Designing a Small Binder for a Sua5/YciO/YrdC/YwlC Family Protein

A phenylalanine sits on a surface helix of the target, flanked by an asparagine, an arginine and a lysine, with a glycine in the loop just before the helix. The target is a Sua5/YciO/YrdC/YwlC family protein from Propionimicrobium lymphophilum, or possibly one domain of it, and the binder is a 70-residue helical miniprotein. All structures and binding effects described here come from computation rather than experiment.

Target sequence: MAEYLQVHPVNPQHRALVRTAEALRDGAVIAYPTDSGFALGTRLGNQEGVQRIQQIRDLDEKHNHTLVVSEFAQIGKYVEMGNSVFRAIKAATPGRYTFILKASRDVPRMVQNHKRKTVGVRVPDHVTTLALLDELNEPLVSSSLILPGETEAMSDGELIKERLEHDVDIILDSGDVIPDPTTVVDFTVEDAPHIARLGSGDPSLFE

Starting binder sequence: MDFPDDFRSKREFMEYAREFFREFDPDISDEELERLVEEAVRAYERDGFNAFLRFFYFYYEFARERRRRQ

Backbone model:
Amino acid sequence: MAEYLQVHPVNPQHRALVRTAEALRDGAVIAYPTDSGFALGTRLGNQEGVQRIQQIRDLDEKHNHTLVVSEFAQIGKYVEMGNSVFRAIKAATPGRYTFILKASRDVPRMVQNHKRKTVGVRVPDHVTTLALLDELNEPLVSSSLILPGETEAMSDGELIKERLEHDVDIILDSGDVIPDPTTVVDFTVEDAPHIARLGSGDPSLFE
Amino acid sequence: MDFPDDFRSKREFMEYAREFFREFDPDISDEELERLVEEAVRAYERDGFNAFLRFFYFYYEFARERRRRQ
């Protein structure tokens, strides 16, 4: 049965963040808030956790996961890019974007697109999640919390508890979130950025 | 949007690097900043922009750990 942690949306309690980070280091799968809805996450390298996320969302093995990091500066460890791409991503983070880039050697194969060797990365604009990532000091492997048959990410922590308390280890709830999907920008298909999915992030920075 | 791979000059790259280092370490001394910029130039000249990014990431982690301990 999941531990349900309610935190203050502006000043998330440090004890809750430490507890969540410790659980993640021990192989937990969590539900946590973002600026695009709730997401499922586990620490980088936790293959069992990734499989649990895939089962909850009914995803196949071809699904690419997203690395969620706390600051723009961390993106460069996990991906490769040129100067102009770097500048564009810096201008757009934190924000409602997922960037697809060539994976570096620091990204486990299980979280990248095997054929293209790409990975998604984002820096979410969410107080609690940024504080958690800072406490964890590692990226999360993440997927939006969209249940099978649904089209939107879940946005209500108590409903997540009701539906998923036997499927996740922690539910981190900072209050309701708006379940607008990120804009996905793919830098690997051609010489210019490609808007793979138009979401809530302003695409004009990449047009 | 324009995607240039290189800088026009070493000076242009050095100023770019200074801006990034100061953004993540606002209290850095000018002396320490110039030493880091010289290391960044060597990384770029050896293995290009991604080598600079990995060097920047190393510095970022060092600076972040120092702030967390304070």

That phenylalanine is the target's Phe86, and the binder's Phe20, Phe49 and Leu53 lie against it. The binder's third helix continues past the target's Ala73, Gln74 and Lys77 toward Asp134 and Asn137, while its N-terminal loop lies near Asn83 and Ser84. Each design below makes substitutions in the binder and is compared with the current lead, initially the starting sequence.

The first design combines Phe49 to Thr with Asn50 to Gly. This variant should, by prediction, bind far less tightly than the current lead. Phe49 covers the target's Gly82, Asn83 and Phe86, and Asn50 touches Glu80 and hydrogen bonds to the Met81 backbone. With both shortened, the binder finds no reliable placement. Either loss could be responsible, and the pair is discarded.

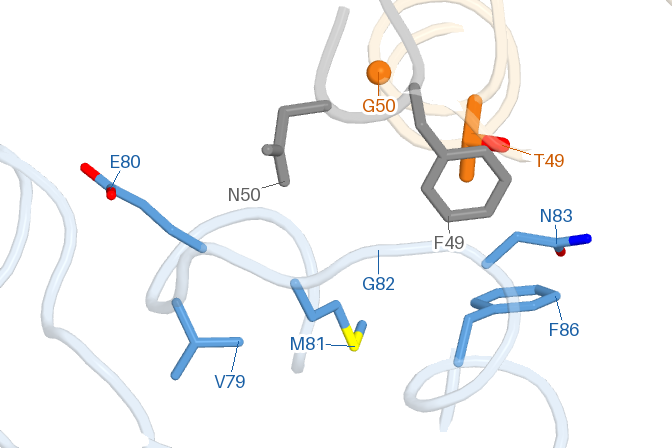
Phe49 to Thr and Asn50 to Gly near the target's Met81, Gly82, Asn83 and Phe86, with old side chains gray, new ones orange and target residues blue. The close-ups each come from a single predicted structure, whose polar contacts are dashed; the text counts only contacts that most of the models share.

In the Pro4 to Leu variant, the predicted interaction is preserved. Proline only grazes the target's Asn83 and Ser84, and leucine makes no lasting contact. The binder's Phe3 loses some contacts while Asp6 and Phe20 gain others, with no net benefit, so proline stays.

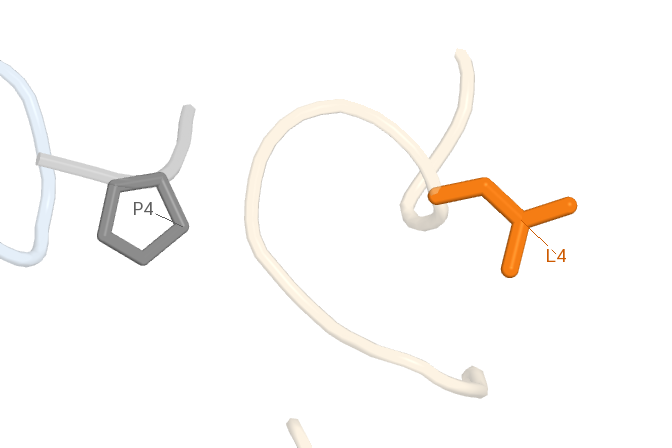
Pro4 to Leu, with the old binder overlaid on the new pose and no target residue near enough to draw.

After Arg64 to Lys, the binder is expected to hold on about as tightly as the current lead. Lysine keeps the hydrogen bond to the target's Asn137 and adds a salt bridge to Asp134. An extra contact need not be an improvement, and arginine is retained.

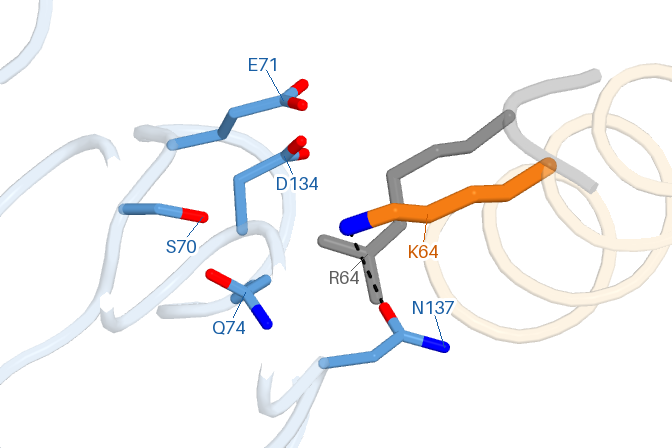
Arg64 to Lys near the target's Asp134 and Asn137.

The Tyr57 to Arg variant probably binds much less strongly, according to the model. Tyrosine rests against the target's Gln74 and Lys77, whereas the arginine variant has no dependable bound arrangement. A plausible reason is that a ring suits the hydrocarbon stems of these side chains, while arginine brings positive charge close to a lysine. Tyr57 stays.

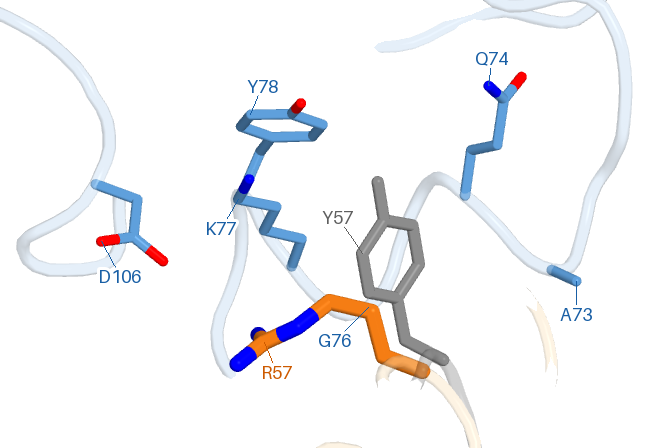
Tyr57 to Arg near the target's Gln74, Lys77 and Tyr78.

The model suggests that Asp6 to Glu together with Leu53 to Ala leaves affinity higher than before. Neither acid at position 6 touches the target steadily. Alanine gives up leucine's contact with the target's Met81 but still meets Phe86, which the binder's Phe52 now also reaches, and Asp5 gains a hydrogen bond to Ser84. The smaller side chain may let the helix settle differently, although neither substitution can be credited alone. This design becomes the current lead.

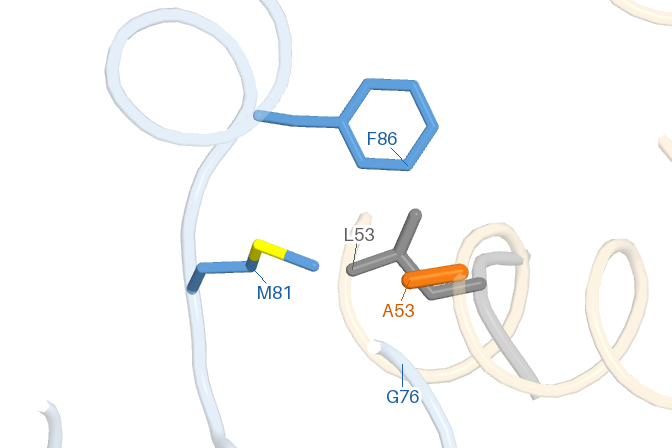
Leu53 to Ala near the target's Gly76, Met81 and Phe86.

Once Phe49 to Leu is made, the binder is predicted to grip far more loosely than the current lead. The contacts with the target's Gly82, Asn83 and Phe86 give way to an uncertain pose, even with Asn50 intact. Hydrophobicity alone seems insufficient here. Glycine leaves its backbone exposed, and a flat ring may cover it in a way that branched leucine cannot. Phe49 is kept.

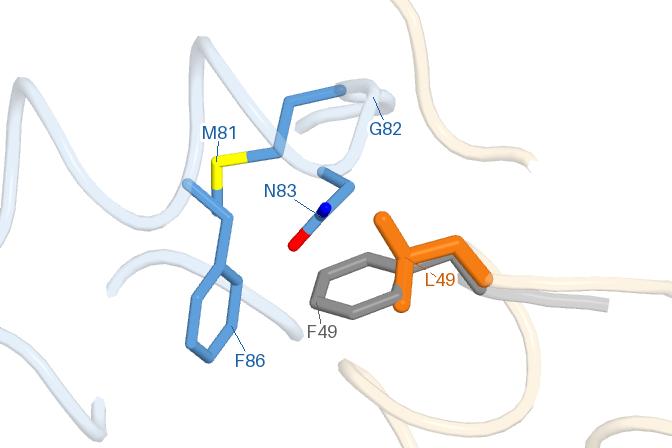
Phe49 to Leu near the target's Gly82, Asn83 and Phe86.

The Ala51 to Gly variant should have higher computed affinity than the current lead. Neither residue makes a steady contact, but the binder's Phe3 now meets the target's Arg87, Asp5 bonds to the Ser84 backbone, and Tyr16 lies against Asn83. Glycine usually destabilizes a helix, so the benefit is presumably an indirect adjustment of fit. The substitution is carried forward.

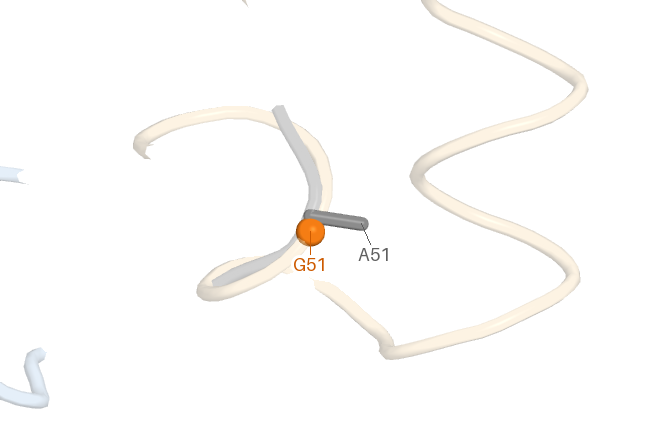
Ala51 to Gly, with no target residue near enough to draw.

In the Glu61 to Met variant, the modelled interaction is strengthened. Glutamate hydrogen bonds to the target's Asn137, while methionine instead lies along Gln74, which the binder's Tyr57 and Tyr60 also contact. Extending this cover with an uncharged side chain may be worth more than the lost bond. The binder's Arg64 also gains a hydrogen bond to Ser70. Met61 joins the current lead.

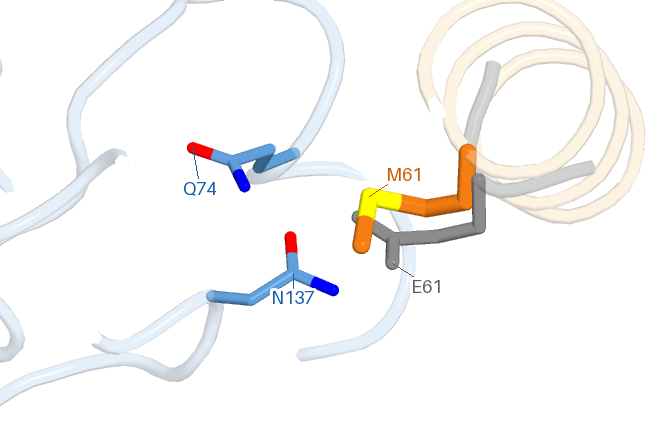
Glu61 to Met near the target's Gln74 and Asn137.

After Asp25 to Tyr, the binder is predicted to hold on more tightly than the current lead. This loop position has no stable contact with the target in either form. Its neighbor Phe24 gains a contact with the target's Lys90, perhaps through a shift in the loop, but the contacts explain little more. Tyr25 is adopted.

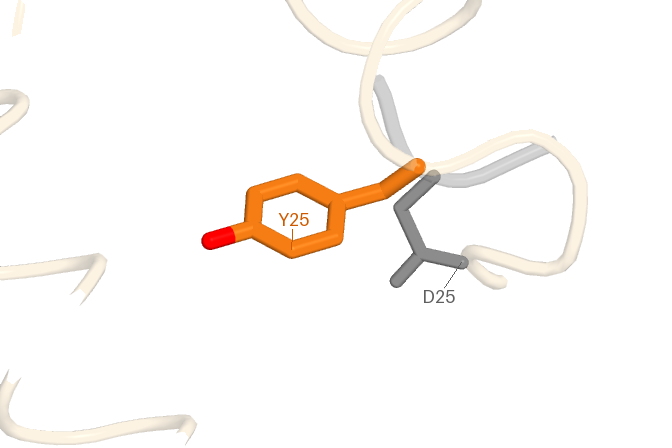
Asp25 to Tyr, with no target residue near enough to draw.

Made in this newer background, the Arg64 to Lys variant probably binds as strongly as the current lead, by computation. Arginine now forms a salt bridge with the target's Asp134 and hydrogen bonds to its backbone and to Asn137. Lysine reproduces these bonds, suggesting that either long, positive side chain serves. Arginine remains.

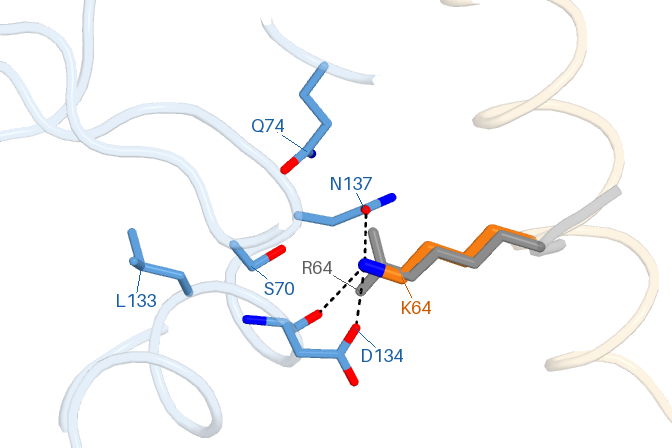
Arg64 to Lys near the target's Leu133, Asp134 and Asn137.

The model suggests that Pro4 to Glu leaves affinity lower than before. In the current lead, the Pro4 backbone hydrogen bonds to the target's Asn83. Glutamate loses this bond, and the binder's Asp5 loses its bonds to the backbone of Asn83 and Ser84. Leucine was tolerated before this network formed, so proline's rigidity may matter more now, or a further negative charge may unsettle an already acidic loop. Proline is kept.

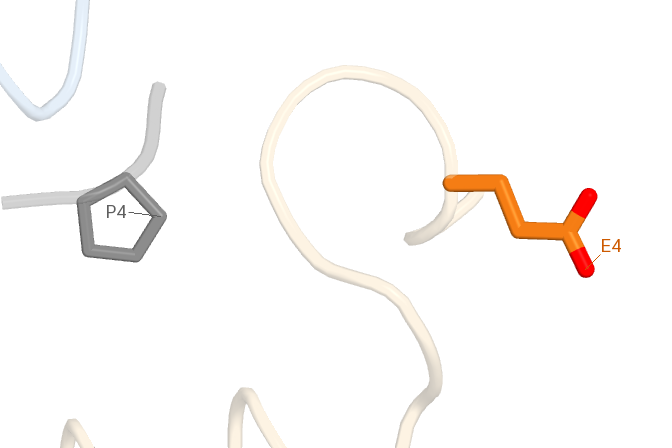
Pro4 to Glu, with the old binder overlaid on the new pose and no target residue near enough to draw.

Once Phe49 to Met is made, the expected grip is looser than that of the current lead. Methionine still reaches the target's Gly82, Asn83 and Phe86, but the binder's Asp5 and Tyr16 lose their hydrogen bonds to Asn83. Its flexible chain may imitate the ring better than leucine does, yet fail to support the surrounding bonds. Phe49 stays.

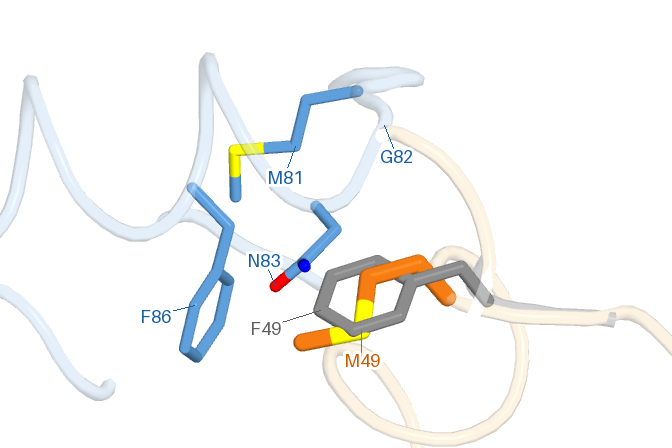
Phe49 to Met near the target's Gly82, Asn83 and Phe86.

The Arg46 to Glu variant should bind as well as the current lead in the model. Neither side chain, on the binder's second helix, engages the target steadily, which may be why a charge reversal goes unnoticed. It is not adopted.

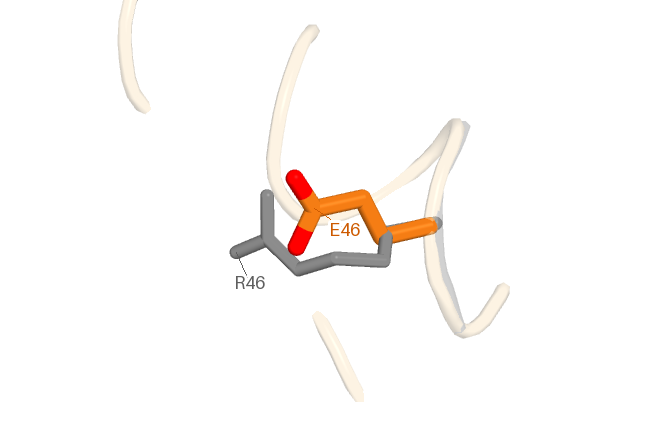
Arg46 to Glu, with no target residue near enough to draw.

In the Phe7 to Asn variant, the predicted interaction is weakened. Phenylalanine only brushes the target's Asn83, and asparagine makes no lasting contact. However, the binder's Pro4 and Asp5 lose their bonds to Asn83, and Phe3 leaves Arg87. The ring may brace the N-terminal loop from within the binder, and it is retained.

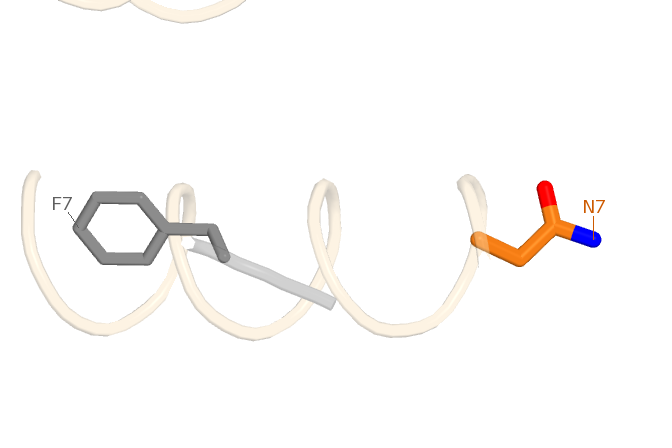
Phe7 to Asn, with the old binder overlaid on the new pose and no target residue near enough to draw.

After Tyr16 to Phe and Phe49 to Met, the modelled binder holds on more loosely than the current lead. Without its hydroxyl, residue 16 no longer hydrogen bonds to the target's Asn83 and Arg87, and instead leans against Phe86 and Arg87. Met49 keeps the same neighbors as Phe49. Because Met49 alone already lowers predicted affinity, the hydroxyl's contribution remains uncertain. Neither substitution is kept.

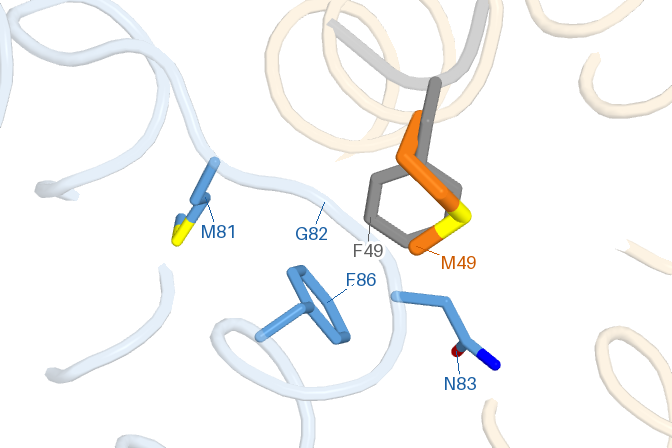
Phe49 to Met near the target's Met81, Gly82, Asn83 and Phe86.

The Phe24 to Tyr variant probably binds as strongly, the model indicates. The ring keeps its contact with the target's Lys90, and the new hydroxyl can reach Glu71 for a hydrogen bond. Such a bond may merely replace bonds to water. The current lead is unchanged.

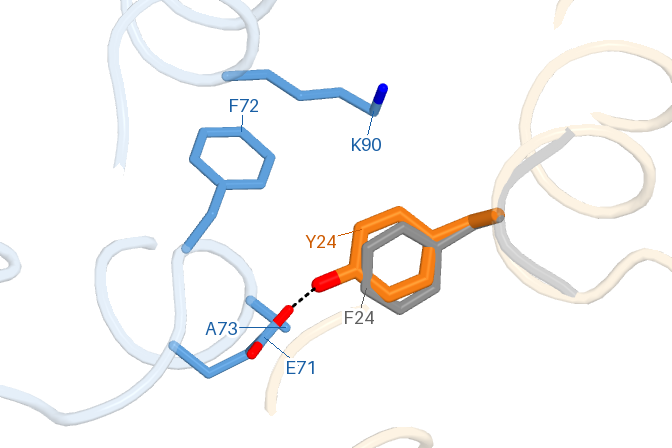
Phe24 to Tyr near the target's Glu71, Ala73 and Lys90.

The model suggests that Phe24 to Tyr combined with Arg64 to Lys leaves affinity where it was. Tyr24 again bonds to the target's Glu71, and Lys64 maintains the bonds to Asp134 and Asn137. Two individually neutral substitutions remain neutral together, and neither is carried forward.

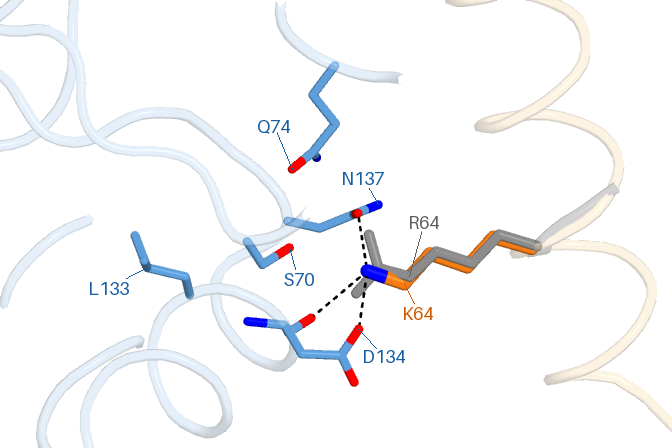
Arg64 to Lys near the target's Gln74, Asp134 and Asn137.

The best design overall carries Asp6 to Glu, Asp25 to Tyr, Ala51 to Gly, Leu53 to Ala and Glu61 to Met. It is predicted to bind far more tightly than the starting binder, with a confidently modelled interface.

Final binder sequence: MDFPDEFRSKREFMEYAREFFREFYPDISDEELERLVEEAVRAYERDGFNGFARFFYFYYMFARERRRRQ

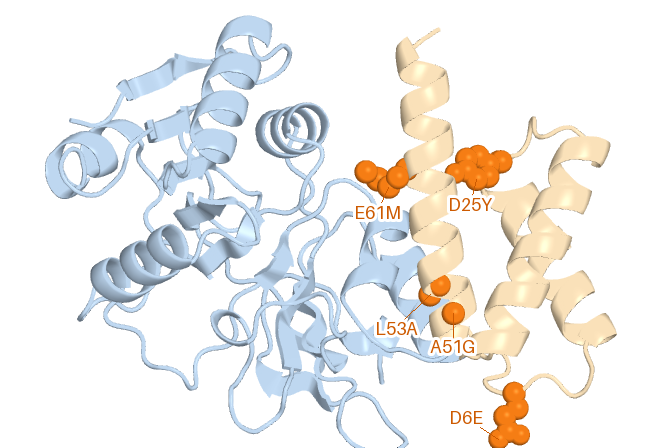
The final complex, with the target pale blue, the binder pale orange and side chains that differ from the start shown as orange spheres.

For this target, the predictions favor an aromatic cluster around its Phe86, formed by the binder's Phe20, Phe49, Phe52 and Phe56. Phenylalanine is the preferred residue at 49, and alanine fits at 53, though it was tried only alongside Glu6. The target's Gln74 and Lys77 suit the binder's Tyr57, with uncharged Met61 extending the cover over Gln74. Arginine or lysine at 64 serves the target's Asp134 and Asn137, and either phenylalanine or tyrosine at 24 suits Lys90.

The predictions also favor keeping the hydrogen bonds from the binder's Pro4, Asp5 and Tyr16 to the target's Asn83, apparently supported by Phe7, and they favor Tyr25 and Gly51 despite their lack of direct contact. They argue against a nonaromatic residue at 49, arginine at 57, glutamate at 4 and asparagine at 7, and against assuming that an added polar bond will by itself tighten binding.